# Side-chain swaps in an antibody Fv against a DUF3024 domain-containing protein

The target, a DUF3024 domain-containing protein: MPVPPERLKERIAYIVNHHGTQHRPRLEEVTITWRGSFGYLIAWDGFLPGMNEQIKLCRIEYLGDDEEWGFAIYDPATETYVPSQLTTGRDTGHPTEAFDTAAIIHLADYTA

The starting Fv, with heavy (HC) and light (LC) chains each numbered sequentially: VH: QVQLVQSGAEVKKPGASVKVSCKAFGYTFTRRNMHWVRQAPGQGLEWVGWINPYDGGTNYAQKFQGRVTMTRDTSISTAYMELSRLRSDDTAVYYCARTDRPSPTLRIWGQGTMVTVSS VL: DIQMTQSPSSVSASVGDRVTIACRASESVLYALNWYQQRPGKAPQLLIYAISFLASGVPSRFSGSGSGTDFTLTINSLQPEDFATYYCQQFYSKRWTFGGGTKLEIK

Backbone model:
């Protein structure tokens, strides 16, 4: 299984955070935790200092292509990641598309 | 415990306004959107709108634009819904309901406020 | 606003039956579709979120399916406590809408 290069991880983390906080300005930040080929997108609610709330969004999978990643949405009821389609109807896409798809479900309160 | 407590029943004449309150307990009031949903006797649920208590931002169903105003007072953890130019078909139970995780759902509901509009 | 149309408006069924309730959106709502149950005299309760995920404490006899514009709630092996009104609700738009409801009555 391909592992994303460190420079790619840094670039993707920056792009996703910028994209997420621009489209959901109530969020303090969007982070990615990396494990092997997988990146786990987490949004952080920064309403009040010291009261950040973690919101698990989705998992992306590096497939050896910087622009086309696998996608699984987080299901809080089972605490698992479920392979799903992006809003484009495709199974793979860019990490910003993964964020956008997961945000429909997990960040509905943050659309202002 | 998380709880939403609404103001008491109201009887109004056509053309009047009503303001229903919803006081929140057991959580940080500004962290969750508050929705208002009404139900006329024997009828289905009708979404009225939501307020973001953090910044006061609102969105209303199209049919209520220009007649409804949602506000909040964060110092007393209370949301308000005011409906103006009342008609007899505004007779309904009005619920406040808070979103919860997973984020786009209404899990916590107030007890409802009956608003009766009659001549 | 996105219109949500439920069918049937009412259904009569017996304990143990399988019941299917349909919900159709006037435009695609992707995954953003919830189901609520309302028993007489009570506030609504969340049943299913994002098409198919059961809310905490909801029995496995409930299931949801569908995509885009066409959605289905299924109750397998109907129980006495399931006689209630069921509503679909979209949250794709910032202006939410409920379906008109489906009343499930005991035969």
């Amino acid at each position: 299984m391909p592992v994303p290069p460190e420079r790619l991880k840094e670039r993707i983390a920056y792009i996703v955070n910028h994209h997420g906080t621009q489209h959901r300005p109530r969020l303090e930040e969007v982070t990615i935790t990396w494990r092997g080929s997988f990146g786990y997108l987490i949004a952080w609610d920064g309403f009040l200092p010291g009261m950040n709330e973690q919101i698990k969004l989705c998992r992306i999978e590096y497939l050896g292509d910087d622009e086309e990643w696998g996608f699984a949405i987080y299901d809080p009821a089972t605490e698992t990641y479920v392979p799903s389609q992006l809003t484009t109807g495709r199974d793979t896409g860019h990490p910003t598309e993964a964020f956008d798809t997961a945000a429909i479900i997990h960040l509905a309160d943050y659309t202002a | 415990q998380v709880q939403l407590v609404q103001s008491g029943a109201e009887v109004k004449k056509p053309g009047a306004s009503v303001k229903v309150s919803c006081k929140a307990f057991g959580y940080t009031f500004t962290r969750r959107n508050m929705h208002w949903v009404r139900q006329a006797p024997g009828q289905g649920l009708e979404w009225v709108g939501w307020i973001n208590p953090y910044d006061g931002g609102t969105n209303y169903a199209q049919k209520f634009q220009g007649r409804v105003t949602m506000t909040r007072d964060t110092s007393i953890s209370t949301a308000y819904m005011e409906l103006s130019r009342l008609r007899s078909d505004d007779t309904a139970v009005y619920y406040c309901a808070r979103t919860d995780r997973p984020s786009p759902t209404l899990r916590i509901w107030g007890q409802g406020t009956m608003v009766t509009v009659s001549s | 606003d996105i219109q949500m149309t439920q069918s049937p408006s009412s259904v009569s069924a017996s304990v143990g039956d399988r019941v299917t309730i349909a919900c159709r959106a006037s435009e695609s709502v992707l995954y953003a579709l919830n189901w609520y149950q309302q028993r007489p005299g009570k506030a609504p309760q969340l049943l299913i979120y994002a098409i198919s995920f059961l809310a905490s404490g909801v029995p496995s006899r409930f299931s949801g399916s569908g995509s885009g514009t066409d959605f289905t709630l299924t109750i397998n092996s109907l129980q006495p406590e399931d006689f209630a009104t069921y509503y679909c609700q979209q949250f794709y738009s910032k202006r939410w809408t409920f379906g008109g409801g489906t009343k499930l009555e005991i035969k």

Every structure and binding effect described here was computed rather than measured.

## Round 1: HC Asn52→Thr

HC Asn52→Thr seemed to enhance predicted affinity, and this variant became the incumbent, the design to beat. In CDR-H2, the asparagine had hydrogen-bonded to target Arg26, whereas threonine packed against it. HC Arg31 also shifted its packing from target Phe47 to Leu48. The β-branched side chain may have seated the loop better, though the contacts offered no clear explanation.

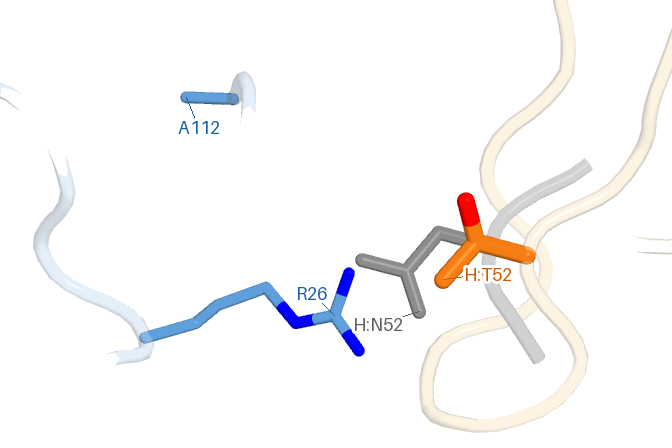
HC Asn52→Thr, with the old side chain in gray, the new one in orange, and target Arg26 and Ala112 in blue. These views use one predicted model apiece and draw its polar contacts as dashes; a bond that most other predictions lack is treated as absent in the text.

## Round 2: HC Arg101→Gly

What HC Arg101→Gly did, basically, was reduce predicted binding. This CDR-H3 arginine had formed a salt bridge with target Glu53, hydrogen-bonded to the Gln54 backbone and lain against Ile55. With glycine, the complex could not be modelled with confidence, plausibly because both the charge and the reach were gone.

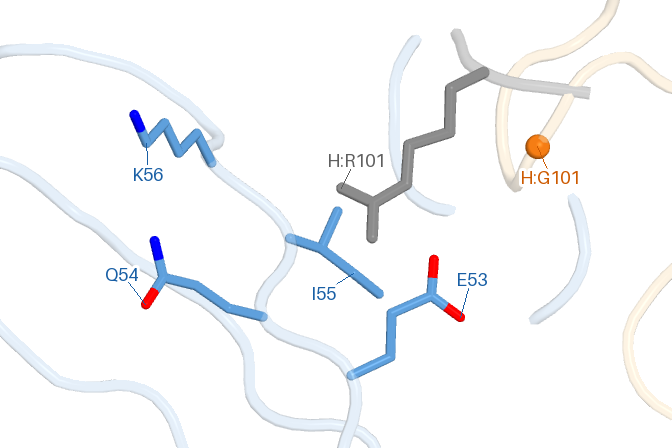
HC Arg101→Gly beside target Glu53, Gln54, Ile55 and Lys56.

## Round 3: LC Phe53→Ile

In terms of predicted binding, LC Phe53→Ile made the Fv far inferior to the incumbent. The CDR-L2 phenylalanine had covered target Ile73, Asp75 and Val82, and no reliable binding geometry emerged for its replacement. Isoleucine is also hydrophobic, so the ring's breadth and flatness probably mattered.

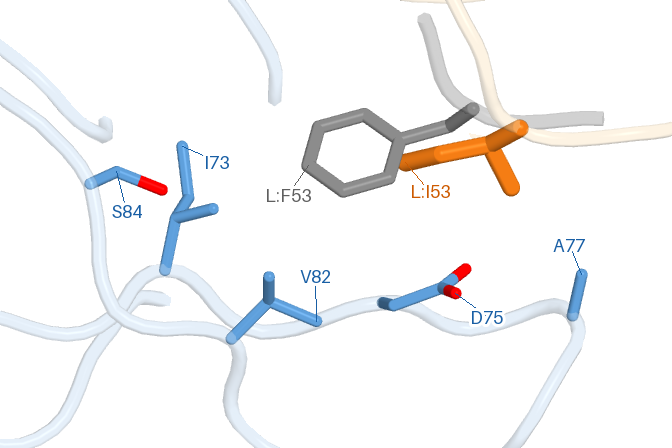
LC Phe53→Ile with target Ile73, Asp75, Ala77, Val82 and Ser84.

## Round 4: HC Arg101→Pro

By the calculations, HC Arg101→Pro appeared to compromise binding severely. The arginine's hold on target Glu53, Gln54 and Ile55 was removed, and the variant's placement was uncertain. Proline also restricts the backbone, which may explain why it cost more than glycine.

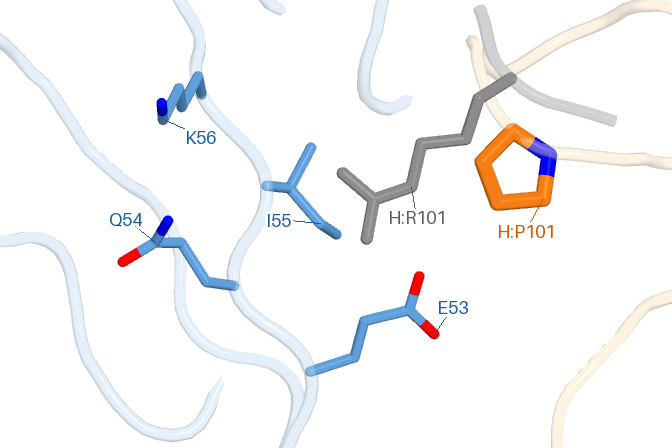
HC Arg101→Pro alongside target Glu53 through Lys56.

## Round 5: HC Ser103→Arg

With HC Ser103→Arg, the Fv was predicted to bind far more weakly than the incumbent. The CDR-H3 serine had lightly brushed the target from Ile105 to Asp109, while the arginine variant gave no trustworthy model. A long, charged side chain probably had too little room there, even with target Asp109 nearby.

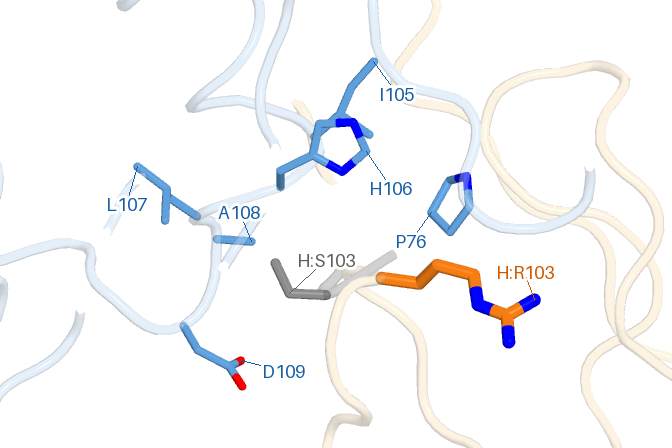
HC Ser103→Arg with target Pro76 and Ile105 through Asp109.

## Round 6: HC Arg101→Ser

The prediction for HC Arg101→Ser amounted to a setback. Serine only grazed target Pro76 and replaced none of the arginine's contacts with Glu53, Gln54 and Ile55. HC Arg31 also came away from target Leu48. Together, the swaps here suggested a need for a long, positive side chain, which a small hydroxyl could not meet.

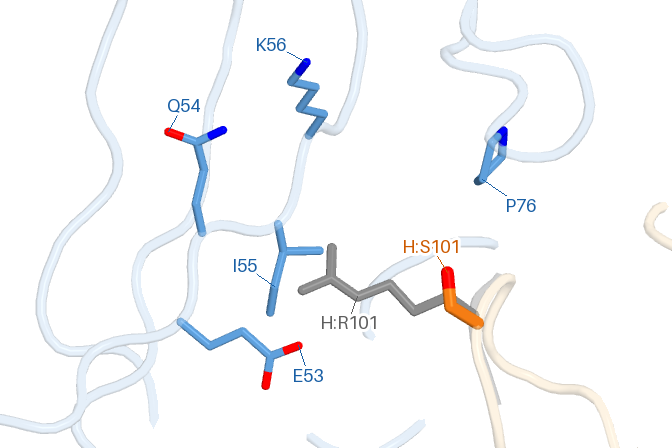
HC Arg101→Ser with target Glu53 through Lys56, and Pro76.

## Round 7: HC Pro104→Gly

HC Pro104→Gly seemed to enhance modelled affinity greatly, and the swap was carried forward with HC Thr52. The CDR-H3 proline had rested on target Ile105 and Ala108, which glycine hardly touched. However, HC Pro102 now packed against target Ile105 and His106, and HC Asn33 gained a backbone hydrogen bond with target Asp109. Removing the rigid ring may have let the loop settle against the target helix, trading a local contact for a better fit around it.

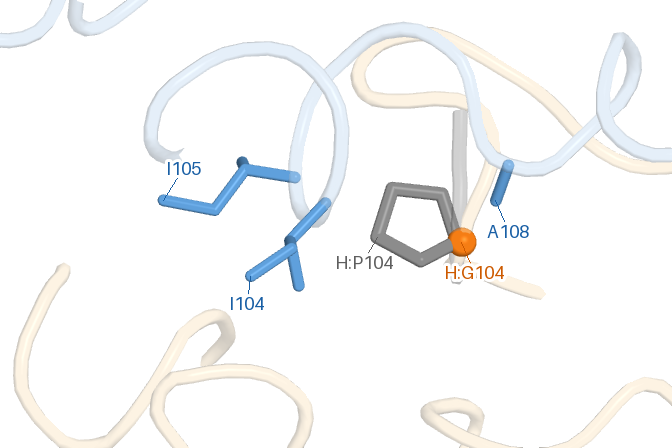
HC Pro104→Gly beside target Ile104, Ile105 and Ala108.

## Round 8: HC Tyr54→Gln

What HC Tyr54→Gln did, in essence, was leave predicted binding as it was, so the incumbent stayed. Like the CDR-H2 tyrosine, glutamine leaned on target Phe47, and it added a hydrogen bond to that residue's backbone. HC Thr28 also reached target Phe47, but the backbone bond between HC Asn33 and target Asp109 disappeared, perhaps offsetting the gains.

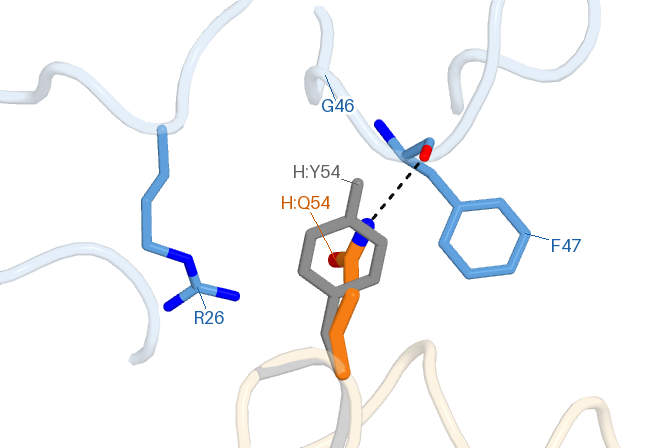
HC Tyr54→Gln with target Arg26, Gly46 and Phe47.

## Round 9: HC Tyr54→Leu

For expected binding, HC Tyr54→Leu put the Fv on par with the incumbent. Leucine kept only a glancing contact with target Phe47, against which HC Thr28 now packed. HC Asn33 lost its backbone bond with target Asp109, and LC Tyr49 its packing against target Ala77. The ring at HC 54 appeared dispensable.

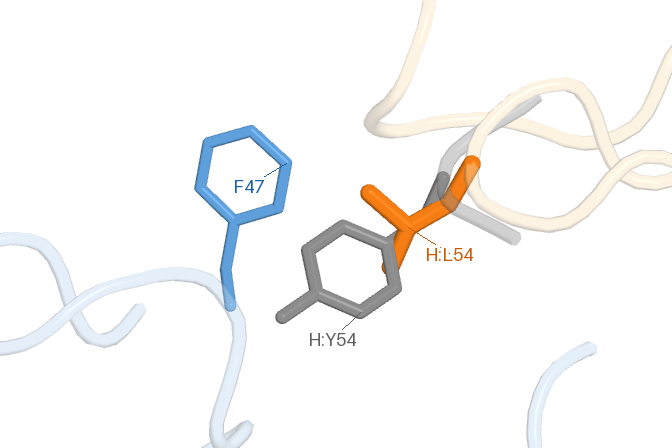
HC Tyr54→Leu next to target Phe47.

## Round 10: LC Tyr49→Trp

According to the predictions, LC Tyr49→Trp appeared neutral. This framework tyrosine had hydrogen-bonded to target Asp75 and the Ala77 backbone while packing against Pro76 and Ala77. Tryptophan gave up those bonds and lay across target Asp75, Pro76 and Ile105, its larger surface possibly compensating.

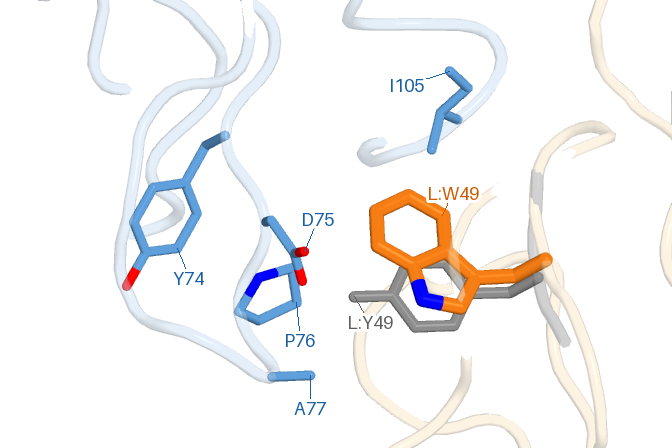
LC Tyr49→Trp with target Tyr74 through Ala77, and Ile105.

## Round 11: HC Thr52→Glu

The HC Thr52→Glu variant was computed to bind about as strongly as the incumbent. Threonine by now only skimmed target Arg26, whereas glutamate formed a salt bridge with it, and LC Lys94 gained a hydrogen bond to the target Ala112 backbone. Against that, HC Arg31 stopped packing against target Glu53, as did LC Tyr49 against target Ala77, and HC Asn33 lost its backbone bond with target Asp109. Those losses, or the cost of desolvating the charges, may have cancelled the benefit.

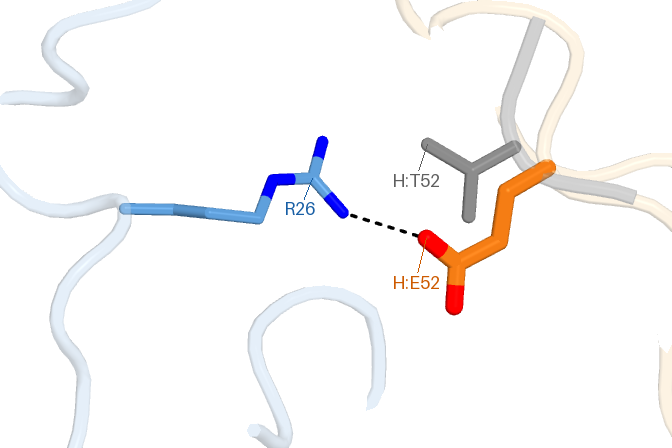
HC Thr52→Glu beside target Arg26.

## Round 12: LC Tyr49→Phe

In sum, LC Tyr49→Phe was a neutral change in predicted binding. Of the tyrosine's contacts with target Asp75, Pro76 and Ala77, phenylalanine retained only the packing against Pro76. The bond from LC Lys94 to target Ala112 appeared, and HC Asn33's backbone bond with target Asp109 went. As with tryptophan, an aromatic ring seemed sufficient without the hydroxyl.

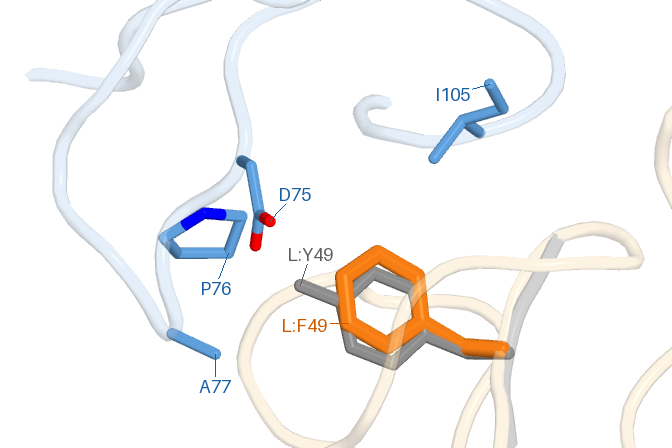
LC Tyr49→Phe with target Asp75, Pro76, Ala77 and Ile105.

## Round 13: HC Tyr54→Asn

HC Tyr54→Asn seemed to leave computed affinity intact. Asparagine sat against target Phe47 as tyrosine had, and LC Lys94 again reached the target Ala112 backbone. With aromatic, aliphatic and amide side chains faring alike, this position looked permissive.

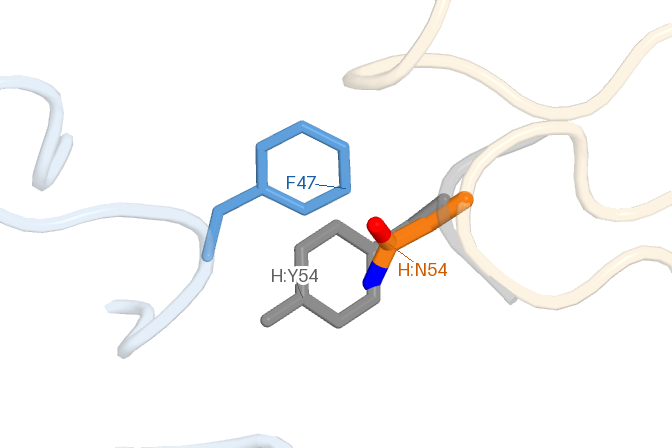
HC Tyr54→Asn alongside target Phe47.

## Round 14: HC Pro102→Trp

What HC Pro102→Trp did was sharply reduce modelled binding. Tryptophan kept the CDR-H3 proline's contacts with target Ile105 and His106 and added Asp75 and Pro76. Yet hydrogen bonds were lost from HC Asn33 to target Asp109 and from HC Arg101 to the target Gln54 backbone. The added bulk, or the loss of proline's constraint, probably displaced the loop.

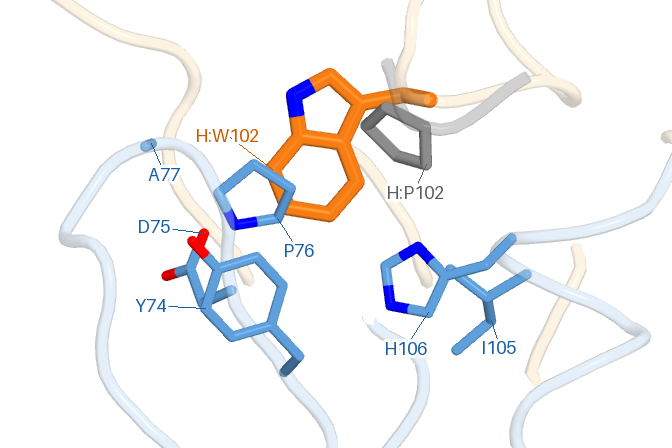
HC Pro102→Trp with target Tyr74 through Ala77, Ile105 and His106.

## Round 15: LC Ser56→Phe

As far as predicted binding went, LC Ser56→Phe left the Fv level with the incumbent. Both side chains made only marginal contact with target Ala77, and the bond from LC Lys94 to target Ala112 recurred. This CDR-L2 position presumably lay too near the rim for a ring to bury useful surface.

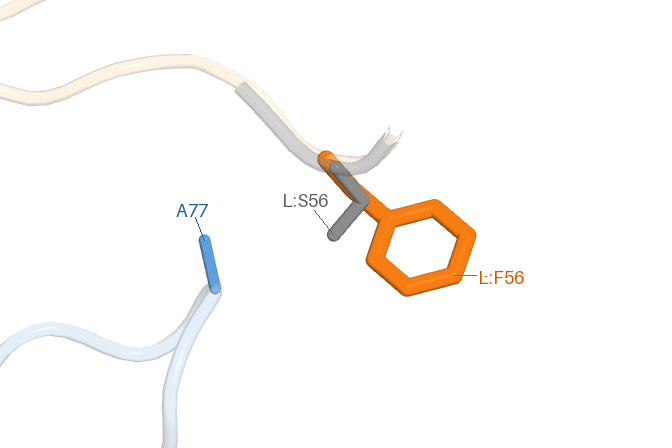
LC Ser56→Phe near target Ala77.

## Round 16: LC Phe53→Leu

In the calculations, LC Phe53→Leu appeared to compromise binding. The incumbent's ring lay on target Ile73 and Val82, whereas leucine met only Asp75, a poor partner for a hydrocarbon. New hydrogen bonds to the target backbone, from HC Ser103 to Leu107 and LC Lys94 to Ala112, did not make up the difference. Neither leucine nor isoleucine seemed able to cover this patch as phenylalanine did.

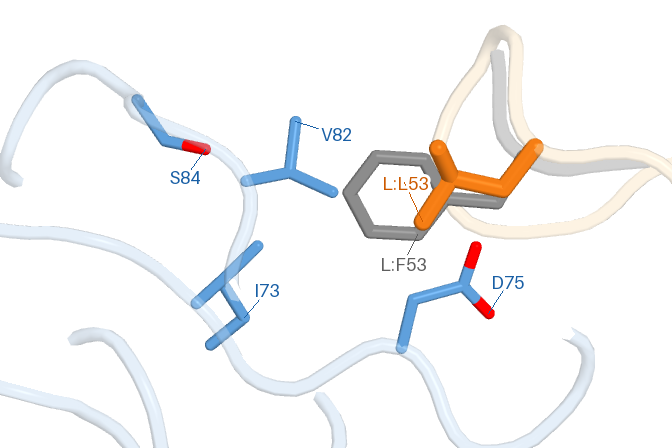
LC Phe53→Leu with target Ile73, Asp75, Val82 and Ser84.

## Round 17: HC Pro102→Phe

Carrying HC Pro102→Phe, the Fv was expected to bind much more weakly than the incumbent. Phenylalanine packed against target Pro76 instead of Ile105 and His106, and HC Asn33 again lost its hydrogen bond to target Asp109. Like tryptophan, it probably disturbed a close fit that the compact proline allowed.

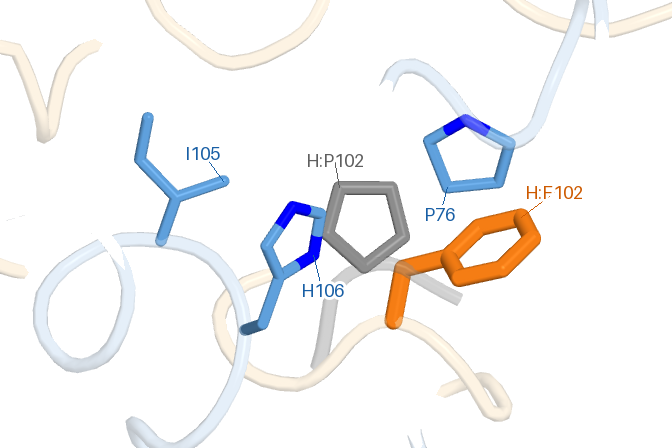
HC Pro102→Phe beside target Pro76, Ile105 and His106.

## Round 18: LC Tyr92→Leu

The predicted result of LC Tyr92→Leu was an improvement, and the swap was kept. The CDR-L3 tyrosine had made no consistent target contact, and leucine just brushed target Ile104. LC Phe91 came off target Ile105, while LC Lys94 bonded to the target Ala112 backbone. That bond had also appeared in neutral and weaker variants, so the contacts left the gain unexplained.

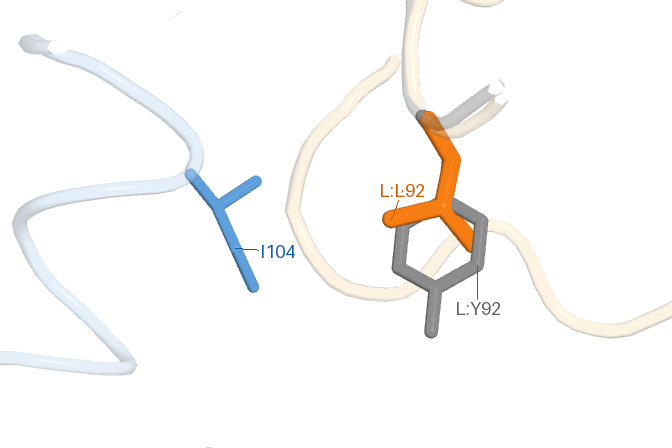
LC Tyr92→Leu next to target Ile104.

## The final design: HC Asn52→Thr/HC Pro104→Gly/LC Tyr92→Leu

The best design overall combined these swaps and was predicted to bind far better than the start, with a confidently modelled interface.

Its sequence: VH: QVQLVQSGAEVKKPGASVKVSCKAFGYTFTRRNMHWVRQAPGQGLEWVGWITPYDGGTNYAQKFQGRVTMTRDTSISTAYMELSRLRSDDTAVYYCARTDRPSGTLRIWGQGTMVTVSS VL: DIQMTQSPSSVSASVGDRVTIACRASESVLYALNWYQQRPGKAPQLLIYAISFLASGVPSRFSGSGSGTDFTLTINSLQPEDFATYYCQQFLSKRWTFGGGTKLEIK

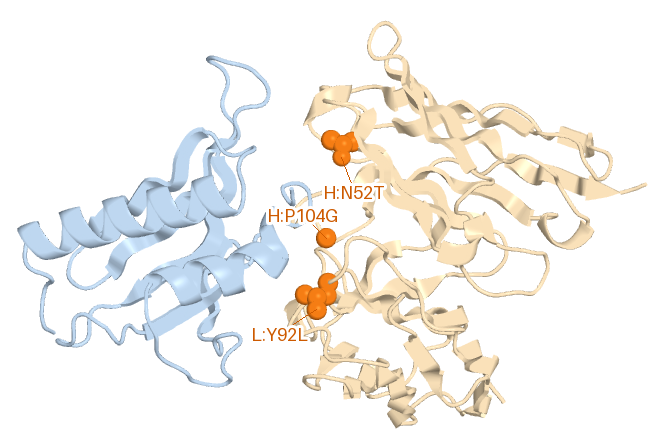
The whole final complex, with the target in pale blue, the Fv in pale orange and the side chains that differ from the start as orange spheres.

## What this target wants from a binder

The predictions favored positive charge facing target Asp45 and Glu53. HC Arg31, Arg32 and Arg101 supplied it, although only HC Arg101 was varied. Against the target helix around Ile105, they favored a compact CDR-H3, with proline at HC 102, serine at HC 103 and glycine at HC 104, the largest predicted gain. Alongside, HC Asn33 and Thr99 hydrogen-bonded to target Asp109.

On the light chain, the models preferred LC Phe53 over target Ile73 and Val82, and leucine rather than tyrosine at LC 92. LC Tyr31 packed broadly against target Ile73, Gln85, Thr101 and Ile105, but went untested. Elsewhere there was latitude: threonine or glutamate served at HC 52, each aromatic tried served at LC 49, and HC 54 and LC 56 tolerated the swaps made.

The predictions argued against shortening HC Arg101, placing bulky side chains at HC 102 or 103, and exchanging the LC Phe53 ring for a branched aliphatic side chain.